# Design review: a minibinder against a phage protein from the Bacillus cereus group

Target sequence: MERQMDLREVKKKINESRVSKLQVELFNWNGDEDESGFDLMVNLLDSDGDLIKDMVVIEYKQEEEKQAQAEAKKIHKKLSEHYTWMEVKYTETHE

Starting binder sequence: SLNREYSVPTIQYAIVDAVLEAEGGGEEEEEDSPLEKIAISMNRSILDFARNNGVETISVATFRAIAAGNPKVPPEAAELFLARLQ

Folding the sequences together gives this model.
Amino acid sequence: MERQMDLREVKKKINESRVSKLQVELFNWNGDEDESGFDLMVNLLDSDGDLIKDMVVIEYKQEEEKQAQAEAKKIHKKLSEHYTWMEVKYTETHE
Amino acid sequence: SLNREYSVPTIQYAIVDAVLEAEGGGEEEEEDSPLEKIAISMNRSILDFARNNGVETISVATFRAIAAGNPKVPPEAAELFLARLQ
């Protein structure tokens, strides 16, 4: 796995944007050959649920699916607890 | 002023910001810090108050009353959060 942002940086971006909704998304993408994997993302959404910004937090290899799912659920739980007034969605997406 | 009112999201963002500022460049851990736990409890109390009373804004005086009624929120933490808001 390769971390792009820590959770502190994610929270800072959330607060700067003053968004109404959040989404934790585990995105399984397919690249050519050995470039398949998962992006664990935190998406900042407006009040209508439209995407304002996506942030890649951690990149995972295809064989790391269980680790990626566990971490995504942990991040979803932490953000839901810290941002109690907002809806924090959880989604797993396959390209 | 003690009568100034703030929207609930404004207050709740100020509380999260106060925790981020107080903890500086610390690394994220598995467990929430003591101040994070206090902030979570206070933000829940604010949300519950707003919902139970049908209000969208809260005054500084009401903020202090909410904090005083929450045993998980020490007076020092309540003032730290208010300093960020004001």

All structures and outcomes described here came from computation, and none was measured.

## Step 1: Position 12

Changing Q to H at position 12 made the predicted interaction with the target suffer badly. In the starting design, Q12 on the binder's first helix rested against target W85. The variant was modelled in a different pose, with H12 hydrogen bonding to target E71, which suggested that glutamine helped set the original orientation. The starting design remained the current lead.

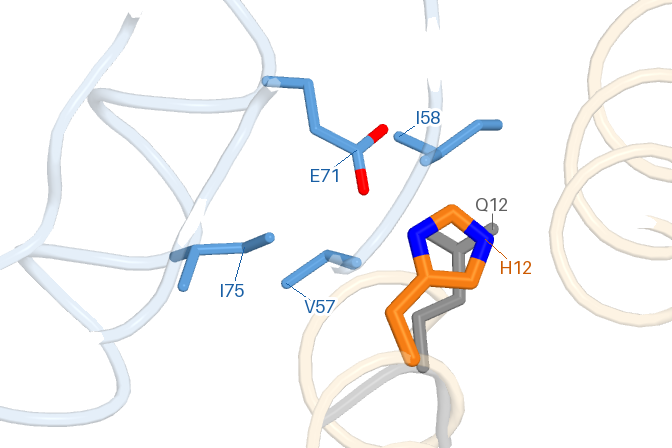
Q to H at position 12 near target V57, I58, E71 and I75, with the old binder laid onto the new pose, the old side chain gray, the new one orange and target residues blue. Throughout, dashed lines are the polar contacts of just the one model drawn; the discussion ignores those that don't recur across predictions.

## Step 2: Position 24

G to S at position 24 was predicted to destabilize the complex and was dropped. Both residues only grazed target R8 from the binder's loop, but binder Y13 lost its packing against target I14. Glycine may have allowed a backbone shape that seated the first helix better.

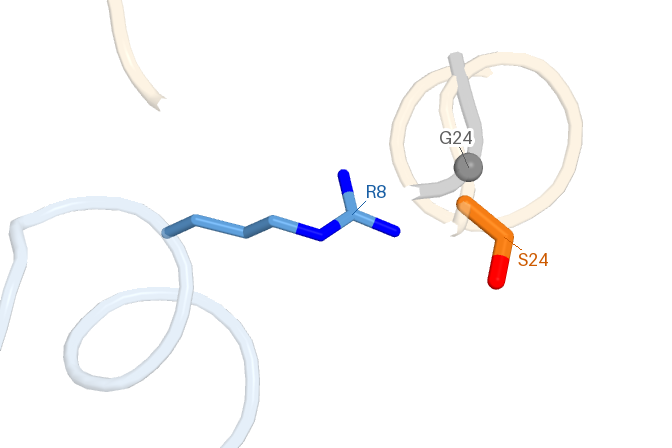
G to S at position 24, beside target R8.

## Step 3: Position 20

L to Y at position 20 greatly underperformed the current lead in the predictions. On the first helix, L20 had lain against target K11 and hydrogen bonded to target R8 through its backbone. Y20 leaned on target K12 instead. The backbone of binder G25 picked up a bond to R8, but binder V16 lost its packing against target Y83, and binder D17 lost its contacts with target N15. The tyrosine probably shifted the helix.

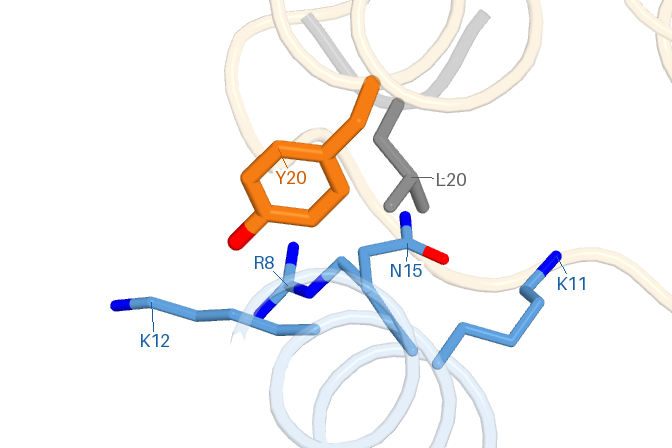
L to Y at position 20, with target R8, K11, K12 and N15.

## Step 4: Positions 9, 12, 20 and 40

The binder with P to V at position 9, Q to W at 12, L to A at 20 and I to L at 40 was a far weaker predicted hit than the current lead. It could not be placed reliably on the target. The original residues had reached target W85, R8, K11, E81 and H82, so much of the interface was altered together and no single change could be blamed.

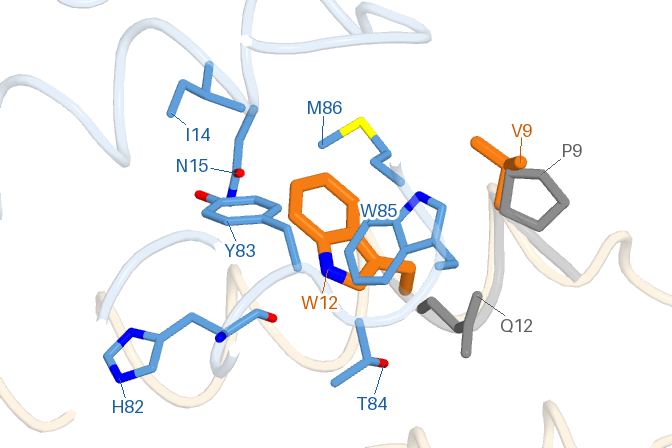
Q to W at position 12 and P to V at 9, laid onto the earlier pose near target I14, N15, Y83 and W85.

## Step 5: Positions 12, 20, 30 and 47

With Q to D at position 12, L to F at 20, E to L at 30 and L to A at 47, the modelled interaction suffered severely. No dependable binding pose emerged. The set removed the salt bridge from binder E30 to target K74 and put a charge where Q12 had met the ring of target W85. Either could have contributed.

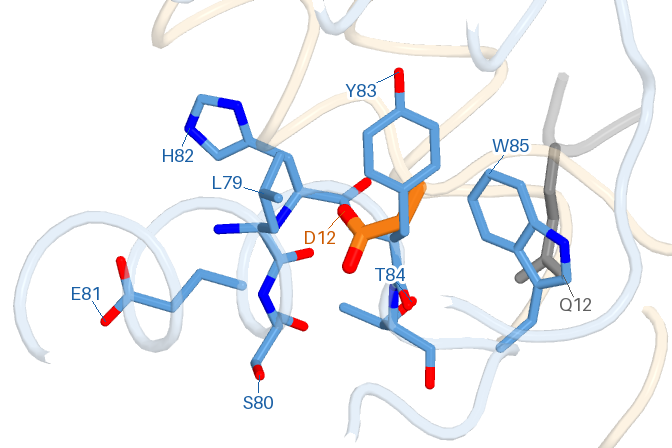
Q to D at position 12, laid onto the earlier pose beside target L79 through W85.

## Step 6: Position 30

The computed outcome of E to K at position 30 was a less stable complex. E30, in the binder's loop, had formed a salt bridge with target K74 and a backbone hydrogen bond with target K78. K30 held no lasting contact, probably because those lysines repelled its positive charge.

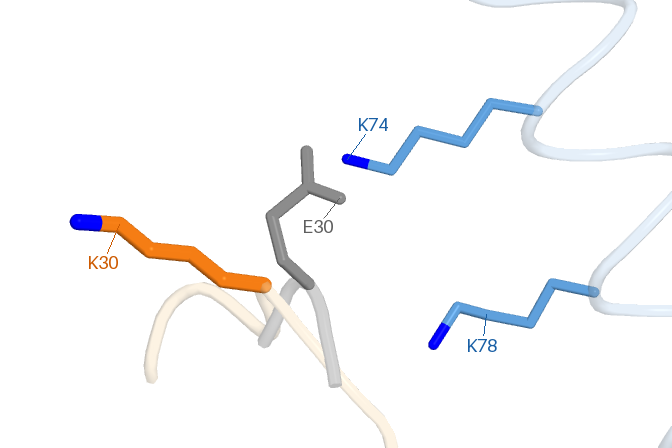
E to K at position 30, with target K74 and K78.

## Step 7: Position 10

T to D at position 10 roughly matched the current lead in the predictions and was not kept. T10, on the first helix, had no consistent partner, whereas D10 formed a salt bridge with target R18. Charged groups give up favorable contacts with water when they pair, which may have cancelled the gain.

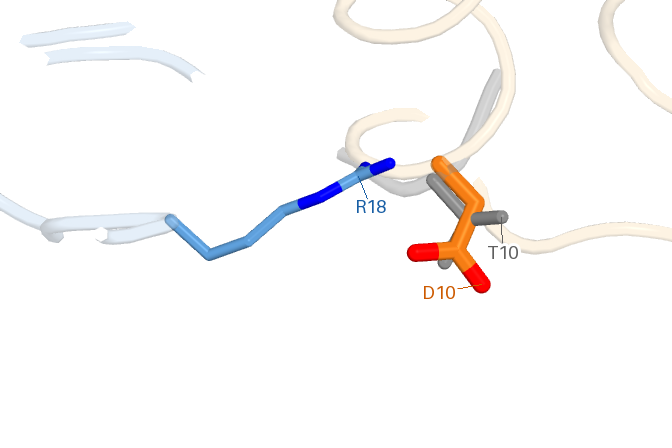
T to D at position 10, beside target R18.

## Step 8: Positions 20, 23, 25 and 28

The binder with L to F at position 20, E to D at 23, G to S at 25 and E to F at 28 was a predicted hit comparable to the current lead, which stayed in place. F20 kept the backbone bond to target R8 and lay against R8, K11 and K12. In the loop, F28 gave up a salt bridge with target K78 but extended its packing from target L7 to R3 and I75. D23 lost a light touch on R8, S25 kept one, and binder D17 stopped packing against target N15. Gains and losses may have balanced.

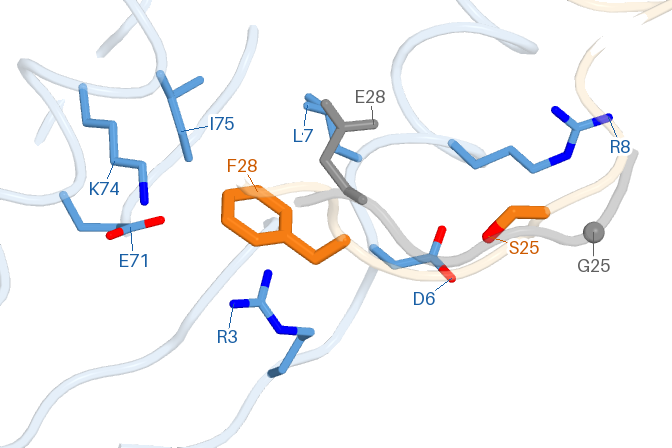
E to F at position 28 and G to S at 25, with target residues including R3, L7, R8 and I75.

## Step 9: Position 23

The predicted interaction suffered when E to D at position 23 was made alone. Both side chains merely brushed target R8 from the end of the first helix, so the contacts did not explain the result. Aspartate's lower preference for helices was one possible cause.

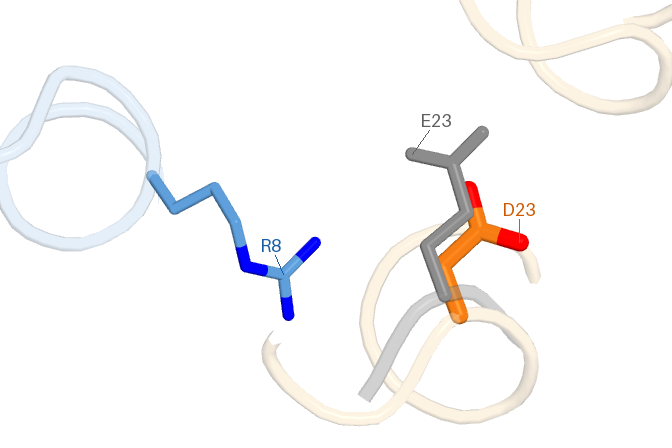
E to D at position 23, beside target R8.

## Step 10: Position 16

V to A at position 16 was predicted to stabilize the complex, and this variant became the current lead. On the first helix, V16 had pressed against target Y83 and W85, while A16 only skimmed these and target N15. Binder L47 gained packing against target T84, although binder D17 and E28 lost theirs against target N15 and L7, respectively. The smaller side chain may have let the second helix settle closer.

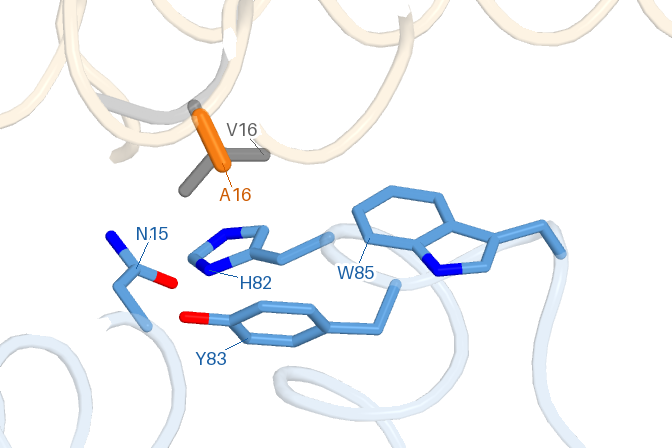
V to A at position 16, with target N15, H82, Y83 and W85.

## Step 11: Position 12

Q to H at position 12, now alongside A16, fell far below the current lead in the predictions. Q12 had still rested on target W85, and the histidine variant had no convincing placement. Together with step 1, this suggested that histidine could not fill glutamine's role with either valine or alanine at position 16.

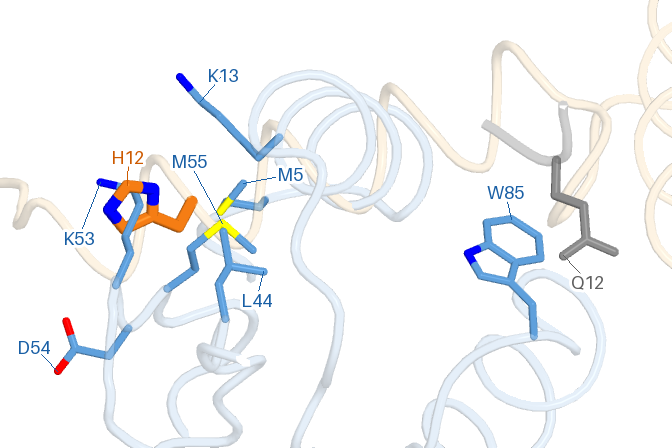
Q to H at position 12, laid onto the earlier pose, with target residues including K13, M55 and W85.

## Step 12: Position 40

The binder with I to R at position 40 was a weaker predicted hit than the current lead. I40, on the second helix, had packed against target E81 and H82. R40 replaced that packing with a salt bridge to E81, and binder D32 lost its hydrogen bond to H82. A close nonpolar fit appeared to matter more here than pairing charges.

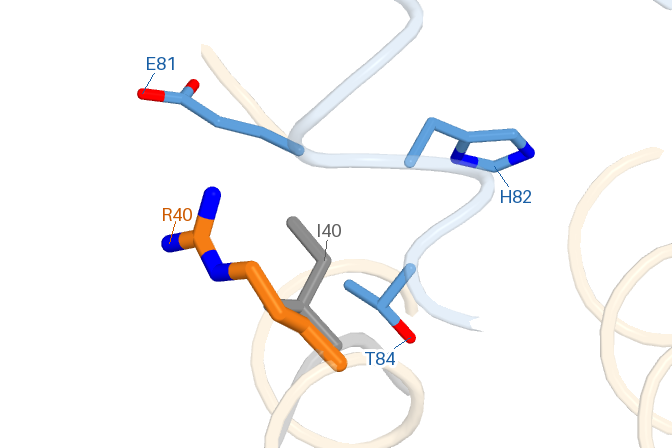
I to R at position 40, with target E81, H82 and T84.

## Step 13: Positions 12, 20, 30 and 31

With Q to W at position 12, L to W at 20, E to A at 30 and E to Y at 31, the computed interaction suffered heavily. No trustworthy pose was found. E31 had lacked a regular partner, but the other changes added bulk near target W85 and K11 and removed the salt bridge to target K74. Their effects could not be separated.

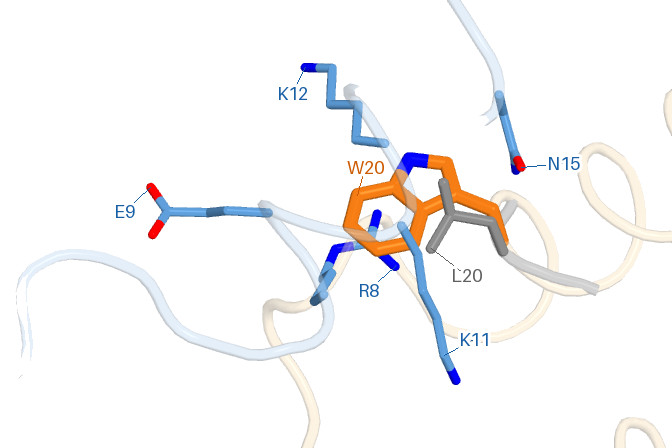
L to W at position 20, laid onto the earlier pose near target R8, K11, K12 and N15.

## Step 14: Position 32

D to T at position 32 destabilized the modelled complex. From the binder's loop, D32 had hydrogen bonded to target H82 and packed against it, despite lying near the like charge of target E81. T32 made no persistent contact. Losing H82 apparently cost more than any relief from repulsion returned.

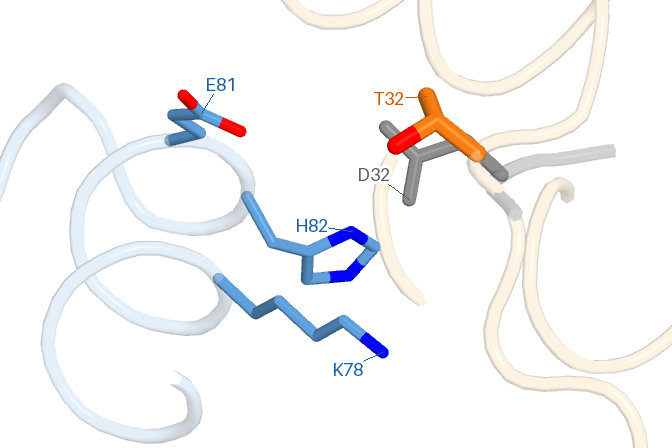
D to T at position 32, with target K78, E81 and H82.

## Step 15: Positions 23, 27, 30 and 47

The set of E to Q at position 23, E to R at 27, E to R at 30 and L to A at 47 was predicted to underperform the current lead by a wide margin. Its position on the target was uncertain. The set moved the binder's charge toward positive near target R8 and K74, and trimmed the leucine that had covered target T84 and W85. Both were plausible causes.

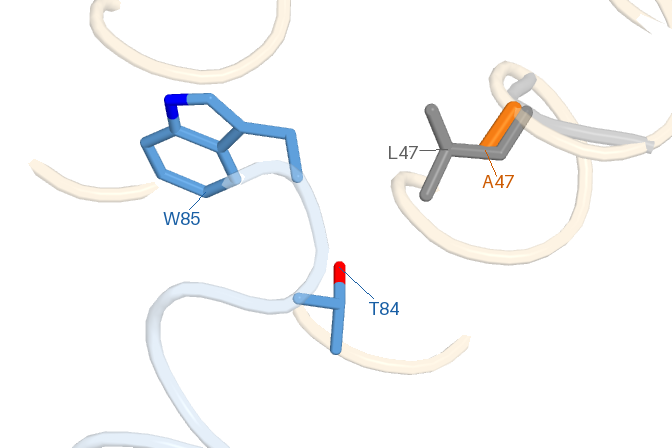
L to A at position 47, laid onto the earlier pose beside target T84 and W85.

## Step 16: Position 32

The binder with D to Y at position 32 was a much weaker predicted hit than the current lead. Y32 hydrogen bonded to target E81 but lacked aspartate's bond and packing with target H82. As with threonine, losing H82 seemed costly, and the large ring may also have fitted the loop poorly.

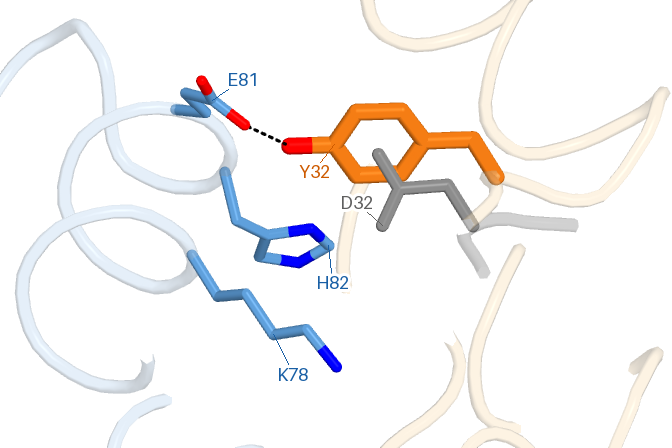
D to Y at position 32, with target K78, E81 and H82.

## Step 17: Position 16

A to Y at position 16 made the predicted interaction suffer greatly. Where alanine had made only glancing contact, Y16 packed against target H82 and W85 and hydrogen bonded to the H82 backbone. Binder L47, however, lost its packing against W85. The preference for alanine over both valine and tyrosine suggested that bulk here kept the second helix from seating.

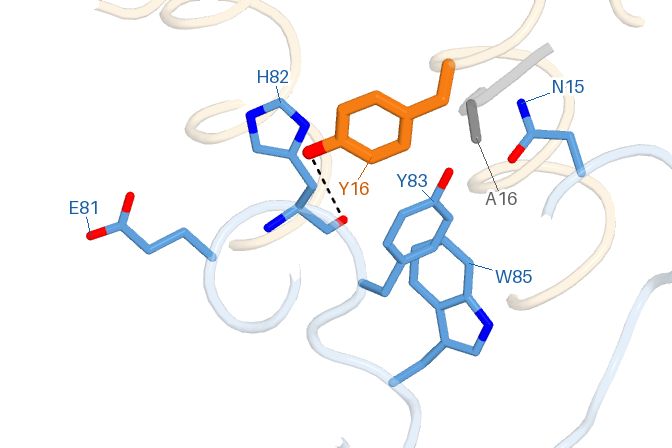
A to Y at position 16, with target N15, E81, H82, Y83 and W85.

## Step 18: Position 40

The modelled outcome of I to L at position 40 was a destabilized complex. Leucine scarcely reached target E81 and H82, where isoleucine had packed. Binder D32 was no longer close to E81 and, as in step 12, lost its bond to H82. Since the two side chains are the same size, isoleucine's branching near the backbone probably supplied the fit.

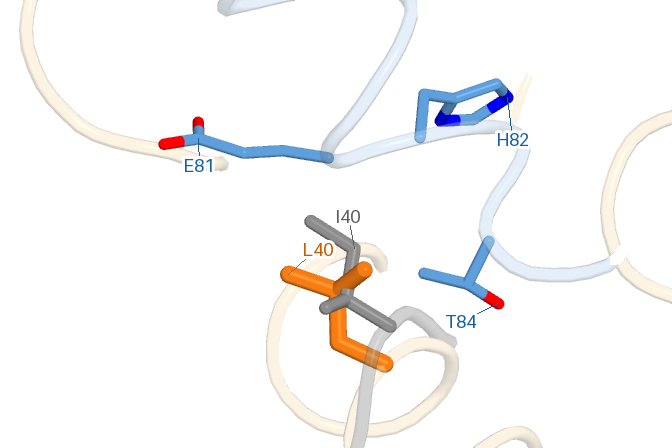
I to L at position 40, with target E81, H82 and T84.

## Step 19: Positions 20, 27, 36 and 43

The set of L to I at position 20, E to S at 27, E to Q at 36 and N to H at 43 far outperformed the current lead in the predictions and replaced it. I20 kept the backbone bond to target R8 and the packing against K11, but no longer packed against R8 or K12. Loop position 27 had no regular partner before or after.

On the second helix, Q36 exchanged a salt bridge with target K11 for a hydrogen bond and stayed against target H82. H43 lay against target W85 as asparagine had, perhaps offering it a broader face. These modest differences did not explain so large a gain, and none of the changes was tried alone.

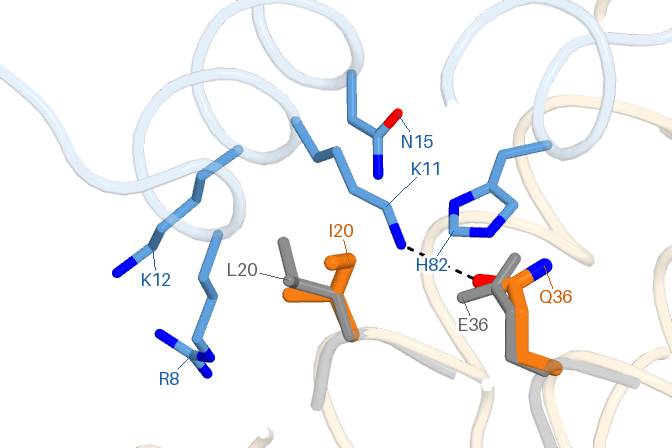
L to I at position 20 and E to Q at 36, with target R8, K11, K12, N15 and H82.

## The resulting design

The best design overall came from step 19 and was predicted to bind far better than the start. It carried A16 from step 10 together with I20, S27, Q36 and H43, and its interface was modelled with confidence.

Final binder sequence: SLNREYSVPTIQYAIADAVIEAEGGGSEEEEDSPLQKIAISMHRSILDFARNNGVETISVATFRAIAAGNPKVPPEAAELFLARLQ

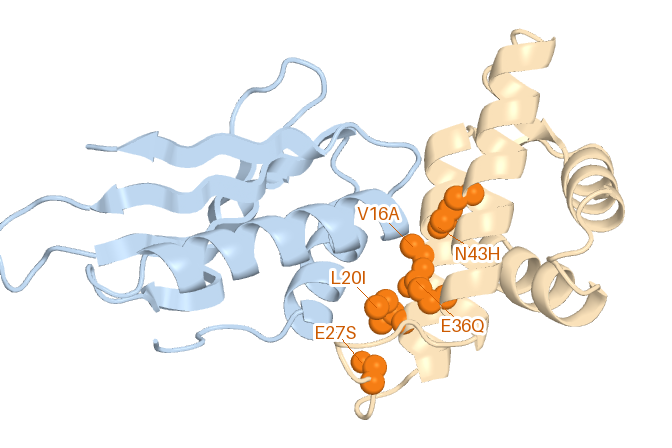
The whole final complex, with the target pale blue, the binder pale orange and side chains that differ from the start as orange spheres.

## What the predictions favored

On the binder's first helix, the predictions favored glutamine at position 12 against target W85, a small residue at 16, and an aliphatic side chain at 20 against target K11, with its backbone bonded to target R8. Phenylalanine at 20 was tolerated in one combination. Binder Y13 packed against target I14, N15, R18, Y83 and W85 and bonded to the V19 backbone, while binder D17 paired with target N15 and R18. Neither was varied, so the case for keeping them rested on contacts alone.

In the loop, the predictions preferred glycine at 24, glutamate at 30, and aspartate at 32 facing target K78 and H82. On the second helix they preferred isoleucine at 40 beside target E81. The best design also placed a neutral amide at 36 against target K11 and H82, and histidine at 43 and leucine at 47 against target W85, though their separate contributions were untested.

The changes to avoid, by these predictions, were histidine at 12, bulk at 16, tyrosine at 20, aspartate alone at 23, positive charge at 30, and replacements at 32 or 40 that broke the loop's hydrogen bond to target H82.